Scientist: Our target is a winged helix-turn-helix DNA-binding domain, and the binder is a nanobody.

Target: MNRSLIKKLWKLGDKQFIDYALSCARLTLRERETVQYLLFDGLTQEQAAEKMDISTRGLQGLWSCSVEKILLVPGTIPYINSL

Starting nanobody: QVQLVESGGSLVQPGGSLRLSCAASGRTSSISAMGWFRQAPGKEREFVAAIFLSGPFANYADSAKGRFTLSRDNTKNTVYLQMNSLKPDDTAVYYCAAGKSPRGMDSIERYDYWGQGTQVTVSS

Predicted complex (target, then binder):
């Protein structure tokens, strides 16, 4: 599942690659907030949805789009597979 | 084993440009990153730039950003360092390095293979 690949990247990837991937992914402001809350701040989906004043379903959509955009950055999948 | 051979080091005037090459041979399928370090007289070897060989991801030291560009030719297992706007502070022996992991490309201890070095001198 794409979520497990992103968690692997976050746990094992260095900051320089993670910054590169985020700079290339062209996330919207709301997608960037979703990544911040779920991956950097460690919030649950319910907690992040509450902070963003949206439904949990809406947050799950933002998360899914964010993951897809990050994984499509050239070199991301090969980098994860090299870890 | 992997062998690395640098070339292109020369004497140049300040503001000049120079292109370094590093050709990898041997078991090159085992390496994931290649890059450049440099060592000035009396100083420790320091990171300059490195590139992940399976994608466009490259890291540059702050001293190299905006002036140096790293590129590669995967069919020959060769990386290039284009150095522009050279300064006397860039004077050093430049070493090519290759590592099995892309993680920590700016960390000298992550590199398993090293070239012999090529001298770059920037002097008026």
């Amino acid at each position: 599942m794409n979520r497990s690949l992103i968690k692997k990247l976050w746990k094992l990837g260095d900051k320089q690659f993670i910054d590169y991937a985020l700079s290339c992914a062209r996330l919207t402001l709301r997608e960037r907030e979703t990544v911040q809350y779920l991956l950097f701040d460690g919030l649950t989906q319910e907690q992040a949805a509450e902070k963003m004043d949206i439904s949990t379903r809406g947050l799950q959509g933002l998360w899914s789009c964010s993951v897809e955009k990050i994984l499509l950055v050239p070199g991301t999948i090969p980098y994860i597979n090299s870890l | 084993q992997v062998q690395l051979v640098e070339s292109g080091g020369s004497l140049v005037q300040p503001g000049g440009s120079l292109r370094l090459s590093c050709a990898a041979s041997g078991r090159t399928s085992s390496i994931s990153a290649m890059g450049w370090f440099r060592q000035a007289p009396g100083k420790e070897r320091e990171f300059v730039a490195a590139i992940f060989l399976s994608g466009p991801f490259a890291n540059y030291a702050d001293s190299a950003k905006g002036r140096f560009t790293l590129s590669r030719d995967n069919t020959k297992n060769t990386v290039y360092l284009q150095m522009n706007s050279l300064k006397p502070d860039d004077t050093a022996v430049y070493y090519c390095a290759a590592g099995k992991s892309p993680r920590g490309m700016d960390s000298i201890e992550r590199y398993d293979y090293w070239g012999q070095g090529t001298q770059v001198t920037v002097s008026s």

Where do they meet?

Colleague: On target helices and adjoining loops. Numbering each chain sequentially, binder CDR2 sets Phe52 against target Gly75, Pro78 and Tyr79, Pro56 against target Pro74, and Phe57 against target Gln16, Phe17 and Tyr20. Binder Asn59 hydrogen-bonds to that glutamine. In CDR3, Pro102 rests on target Tyr79 and Ser82, Arg103 reaches target Leu12 and Leu83, and the Gly104 backbone hydrogen-bonds to target Asp14. These structures and all binding effects are predictions, so experiments might disagree.

Scientist: Would ordering the nanobody with Ser32His+Pro56Tyr+Pro102Glu give me a better binder?

Colleague: No, it is predicted to be worse. Binder Ser32, in CDR1, only grazes target Ser82, but both prolines provide compact nonpolar packing. Losing that may hurt, though the mutant has no reliable placement.

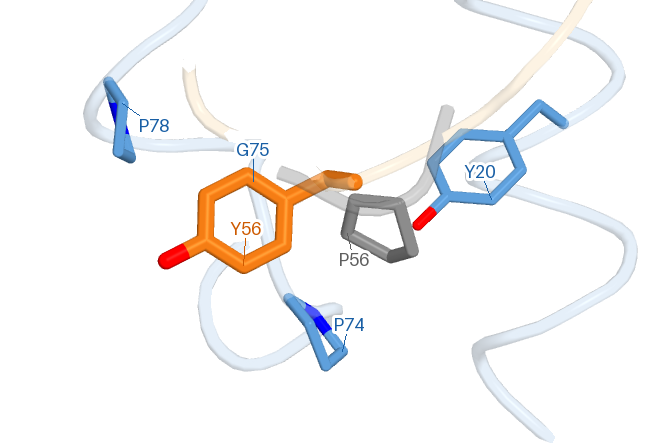
Pro56Tyr overlaid on the starting pose near target Tyr20, Pro74 and Pro78, with the old side chain gray, the new orange and target residues blue. Dashes in these pictures mark polar contacts in a single prediction; some don't hold up in repeat predictions, and the text doesn't count them.

Scientist: Suppose Pro56Arg were present. Would binding suffer?

Colleague: Yes, it is expected to. The arginine's contacts are uncertain, but a long, charged chain is probably a poor substitute for ring-to-ring packing with target Pro74.

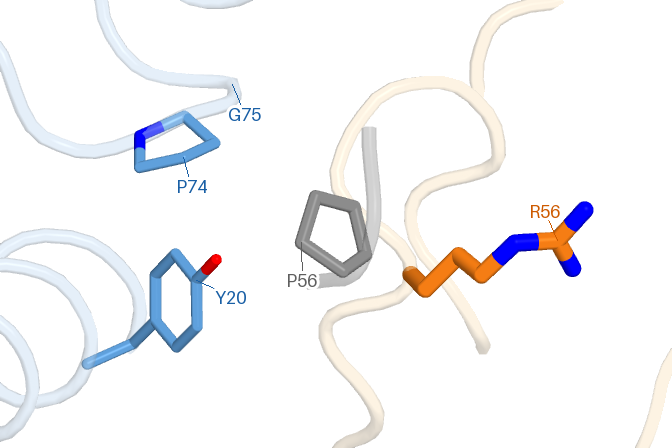
Pro56Arg near target Tyr20, Pro74 and Gly75.

Scientist: Is the Asn59Asp+Arg103Lys mutant a poorer binder than the baseline, our best so far?

Colleague: Yes, poorer as modelled, with no dependable pose. Binder Arg103 packs against both target leucines and hydrogen-bonds to the backbone of target Leu12. Lysine keeps the charge but lacks arginine's flat, branched tip, while aspartate could alter the bond to target Gln16. Either might matter.

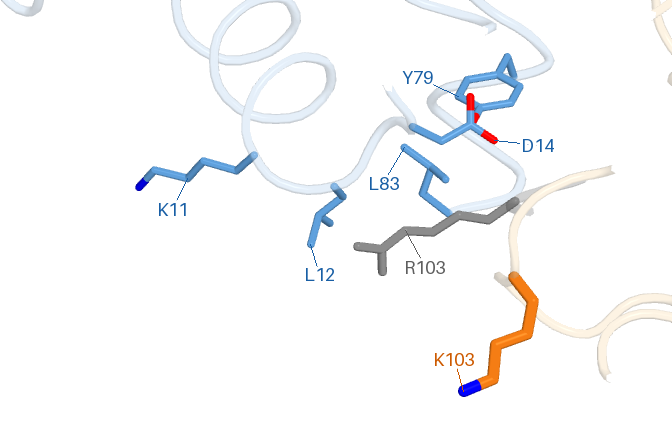
Arg103Lys overlaid on the baseline pose near target Leu12, Asp14 and Leu83.

Scientist: Would Ser32Lys+Phe52Tyr+Pro102Ile give me a better binder?

Colleague: No, a worse one is predicted, and its contacts are unresolved. Lysine lengthens the side chain near target Ser82, tyrosine adds a hydroxyl to the ring lying against target Gly75, Pro78 and Tyr79, and isoleucine removes proline's rigidity beside target Tyr79. No single mutation can be blamed.

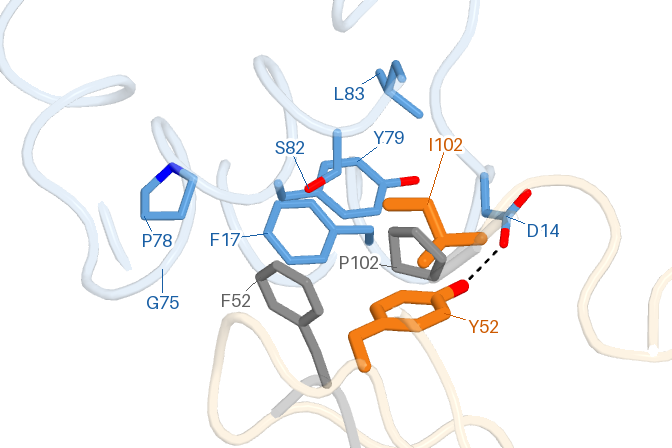
Phe52Tyr+Pro102Ile near target Gly75, Pro78, Tyr79 and Ser82.

Scientist: Suppose it carried Arg103Gln+Asp106Asn. Would it bind more poorly?

Colleague: Yes, by prediction. Glutamine may be too short to reproduce arginine's contacts with target Leu12 and Leu83, while binder Asp106 only brushes target Gln16. Without a trustworthy pose, that remains an inference.

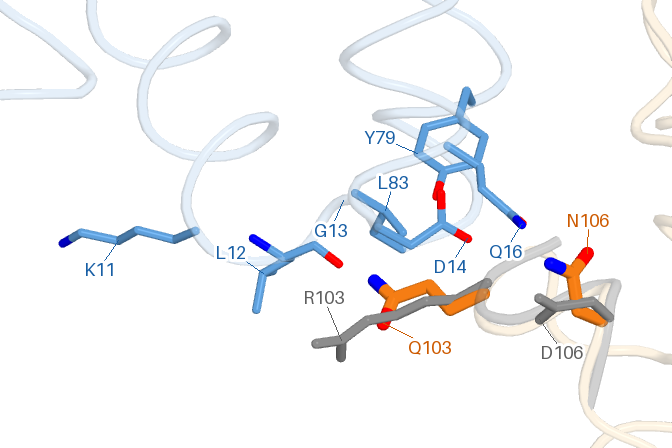
Arg103Gln+Asp106Asn overlaid on the baseline pose near target Leu12, Gln16 and Leu83.

Scientist: Is Ser32Thr+Asn59Leu+Arg103Gln poorer than the baseline?

Colleague: Yes, computed binding is poorer and the placement unclear. Leucine's side chain cannot hydrogen-bond to target Gln16. Binder Arg103 is gone again, which suggests it matters, although these mutants all carry other changes.

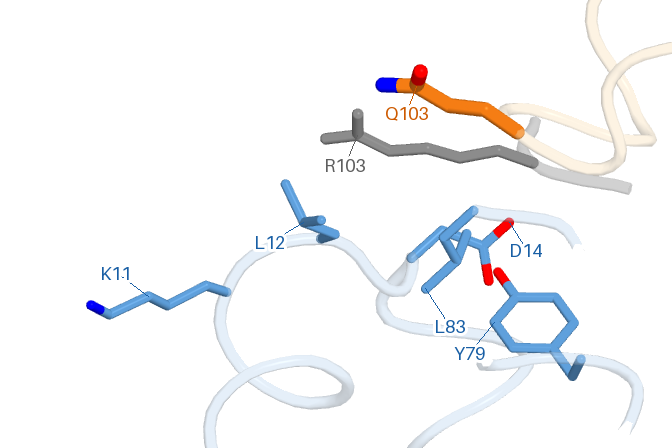
Arg103Gln overlaid on the baseline pose near target Leu12, Asp14 and Leu83.

Scientist: Would ordering Ser54Val+Pro56Ile improve things?

Colleague: No, it is predicted to bind worse. Binder Ser54 skims target Gly75 and Pro78, and binder Pro56 rests on target Pro74. Two branched side chains might distort this CDR2 turn, but where they settle is uncertain.

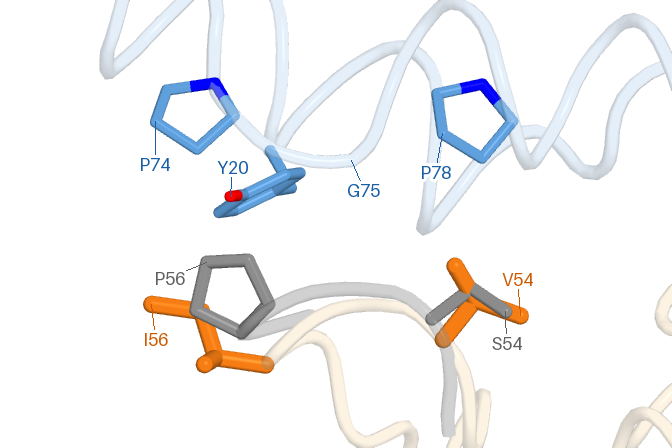
Ser54Val+Pro56Ile near target Pro74, Gly75 and Pro78.

Scientist: Suppose Ser32Asp+Phe52Leu were present. Would binding weaken?

Colleague: Yes, modelled binding weakens, and no clear arrangement emerges. Leucine is hydrophobic but lacks the flat ring covering target Gly75, Pro78 and Tyr79. A negative charge near target Ser82 could also contribute.

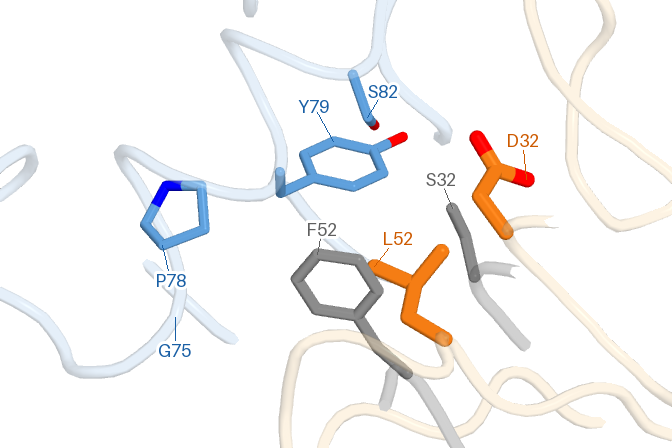
Ser32Asp+Phe52Leu near target Gly75, Pro78, Tyr79 and Ser82.

Scientist: Is the Ser32Lys mutant a poorer binder than the baseline?

Colleague: No, it is predicted to be far better, and becomes the baseline. Lysine packs against target Ser82, which serine hardly reaches, so its long, flexible chain plausibly helps. The gain comes despite binder Asn59 losing its hydrogen bond to target Gln16. The earlier mutant containing this lysine probably suffers from Phe52Tyr, Pro102Ile or both.

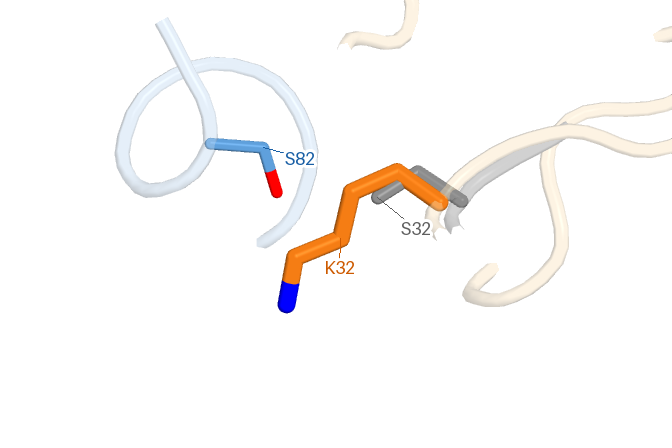
Ser32Lys near target Ser82.

Scientist: Would Lys32Ser+Gly55Leu give me a better binder than I have now?

Colleague: No, a far worse one is expected, with no settled pose. It gives up the lysine against target Ser82 and adds bulk where binder Gly55, in CDR2, just meets target Gly75.

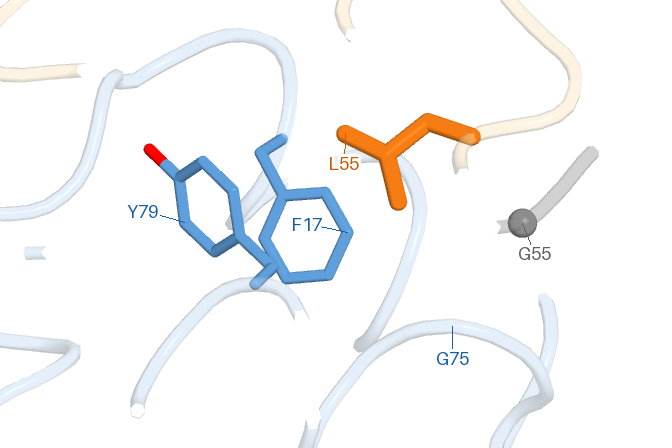
Gly55Leu near target Phe17, Gly75 and Tyr79.

Scientist: Suppose Lys32Tyr+Pro102Ala were present. Would binding suffer?

Colleague: Yes, severely, as modelled. Tyrosine's stiff ring may not fit against target Ser82 as lysine does, and alanine offers target Tyr79 less surface than proline. The placement is unreliable, and the two effects cannot be separated.

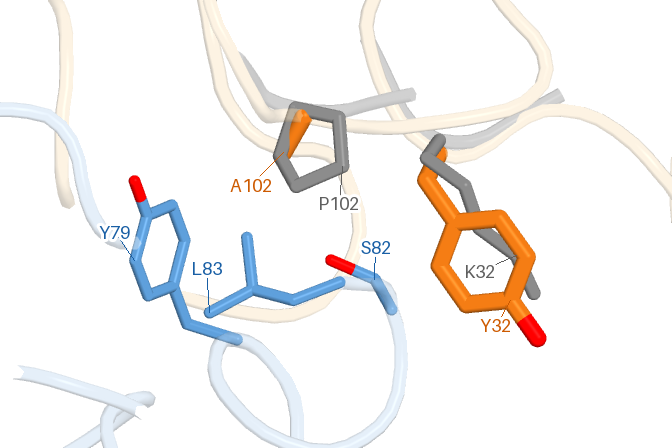
Lys32Tyr+Pro102Ala near target Tyr79, Ser82 and Leu83.

Scientist: Is the Gly55Leu mutant poorer than the baseline?

Colleague: Yes, the predicted loss is large even with binder Lys32 retained. The new contacts are unknown, but the turn facing target Gly75 may need glycine's small size or unusual backbone angles.

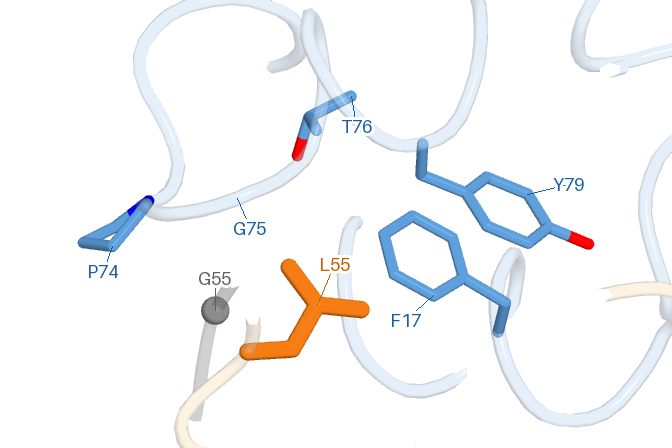
Gly55Leu near target Phe17, Pro74, Gly75 and Tyr79.

Scientist: Would ordering Ser54Gly+Asp112Asn give me a better binder?

Colleague: Yes, a better one is predicted, and both mutations join the baseline. Binder Gly54 only grazes target Gly75 and Pro78, as serine does, and position 112 in CDR3 has no lasting target contact before or after. The contacts don't explain this gain.

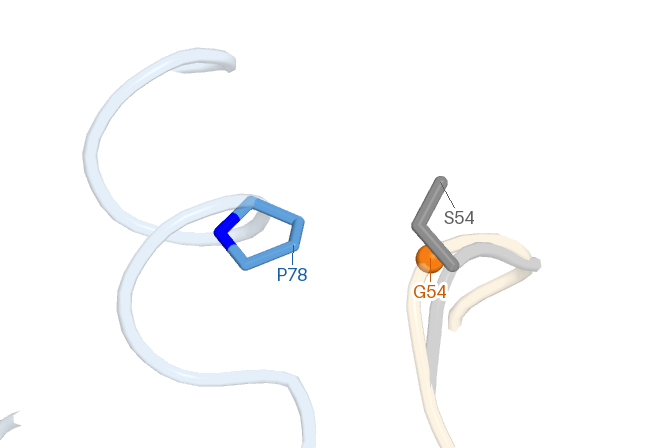
Ser54Gly near target Pro78.

Scientist: Suppose Ile31Leu+Gly54Met were present. Would it become a poorer binder?

Colleague: No, a better one by prediction, so both carry forward. Methionine lies against target Pro78, which glycine scarcely reaches, and its flexible nonpolar chain plausibly suits that ring. Binder position 31, in CDR1, makes no consistent contact either way, though it could contribute indirectly.

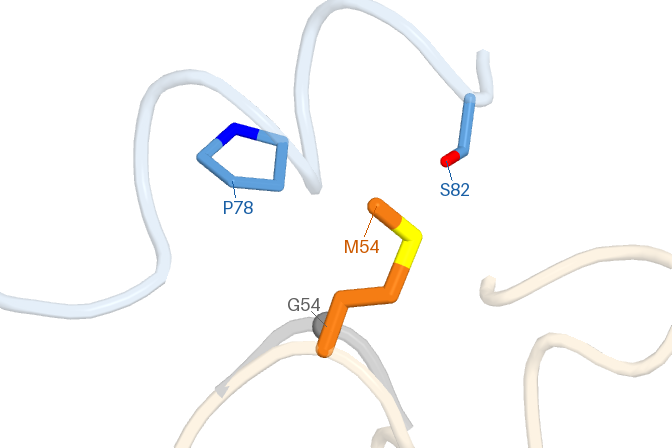
Gly54Met near target Pro78 and Ser82.

Scientist: Is Ala58Ile+Gly99Ala+Ile108Pro poorer than the baseline?

Colleague: No, computed binding is better, and all three are kept. Binder position 58 is in CDR2, the others are in CDR3, and none holds a target contact before or after. They might stabilize the loops, but the contacts offer no explanation.

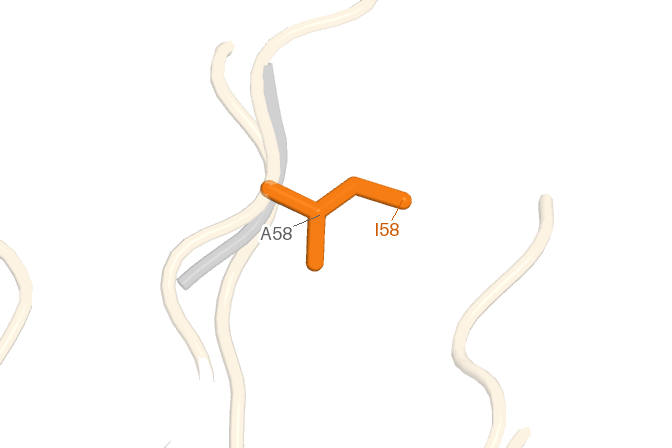
Ala58Ile, with no target residue close enough to draw.

Scientist: Would Pro56Thr+Gly104Asn give me a better binder?

Colleague: No, it is predicted to be far worse. Threonine trades packing against target Pro74 for a hydrogen bond to target Tyr20, while binder Asn104 keeps the backbone bond to target Asp14. The new bond may not repay the loss of proline, or CDR3 may need its glycine.

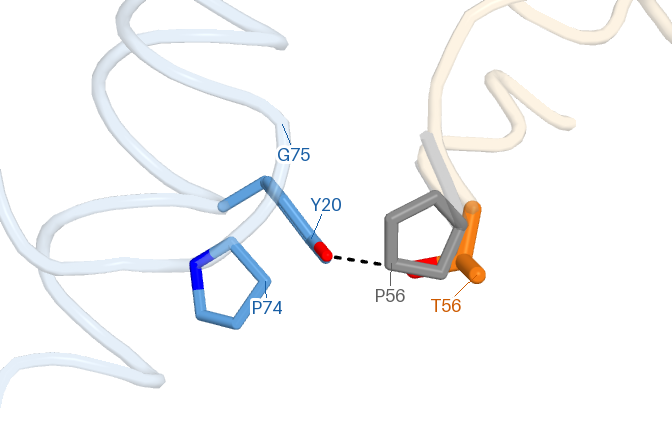
Pro56Thr near target Tyr20, Pro74 and Gly75.

Scientist: Suppose Lys32Tyr+Phe52Arg were present. Would binding weaken?

Colleague: Yes, a large drop is expected, with no dependable placement. The lysine against target Ser82 is gone, and arginine brings charge where phenylalanine covers the largely nonpolar surface of target Gly75, Pro78 and Tyr79. Either could be costly.

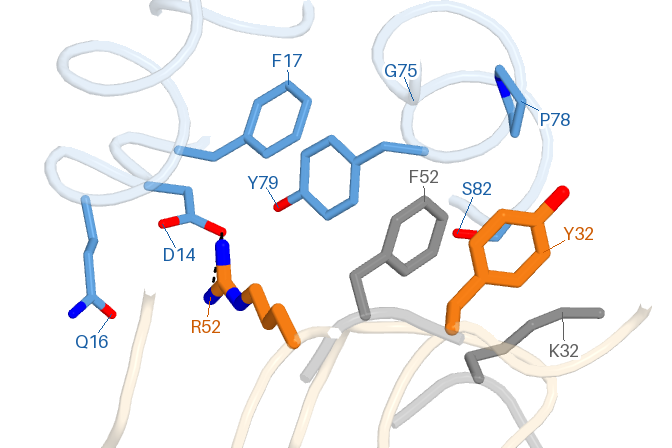
Lys32Tyr+Phe52Arg near target Gly75, Pro78, Tyr79 and Ser82.

Scientist: Which design comes out best?

Colleague: The one with Ile31Leu+Ser32Lys+Ser54Met+Ala58Ile+Gly99Ala+Ile108Pro+Asp112Asn. It is predicted to bind far better than the start, with a confidently modelled interface.

Final nanobody: QVQLVESGGSLVQPGGSLRLSCAASGRTSSLKAMGWFRQAPGKEREFVAAIFLMGPFINYADSAKGRFTLSRDNTKNTVYLQMNSLKPDDTAVYYCAAAKSPRGMDSPERYNYWGQGTQVTVSS

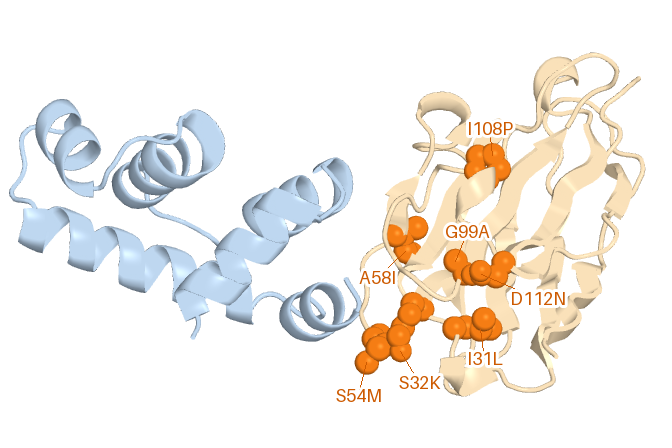
The final complex, with the target pale blue, the binder pale orange and side chains that differ from the start as orange spheres.

Scientist: So what does this target want from a binder?

Colleague: The predictions favor a largely nonpolar CDR2: Phe52 over target Gly75, Pro78 and Tyr79, Met54 against target Pro78, Pro56 against target Pro74, and Phe57 over target Gln16, Phe17 and Tyr20. Binder Asn59 ends up packing against target Gln16. In CDR1, they favor the long Lys32 reaching target Ser82, the only gain traced to a single mutation. In CDR3, they favor Pro102 against target Tyr79 and Ser82, Arg103 against target Leu12 and Leu83, and backbone hydrogen bonds from Gly104 and Met105 to target Asp14.

They argue most directly against leucine's bulk at binder position 55 and arginine at 56. Every mutant replacing binder Phe52, Pro56, Pro102 or Arg103 is predicted to be worse, so those look worth keeping, though most of that evidence comes from combined mutations.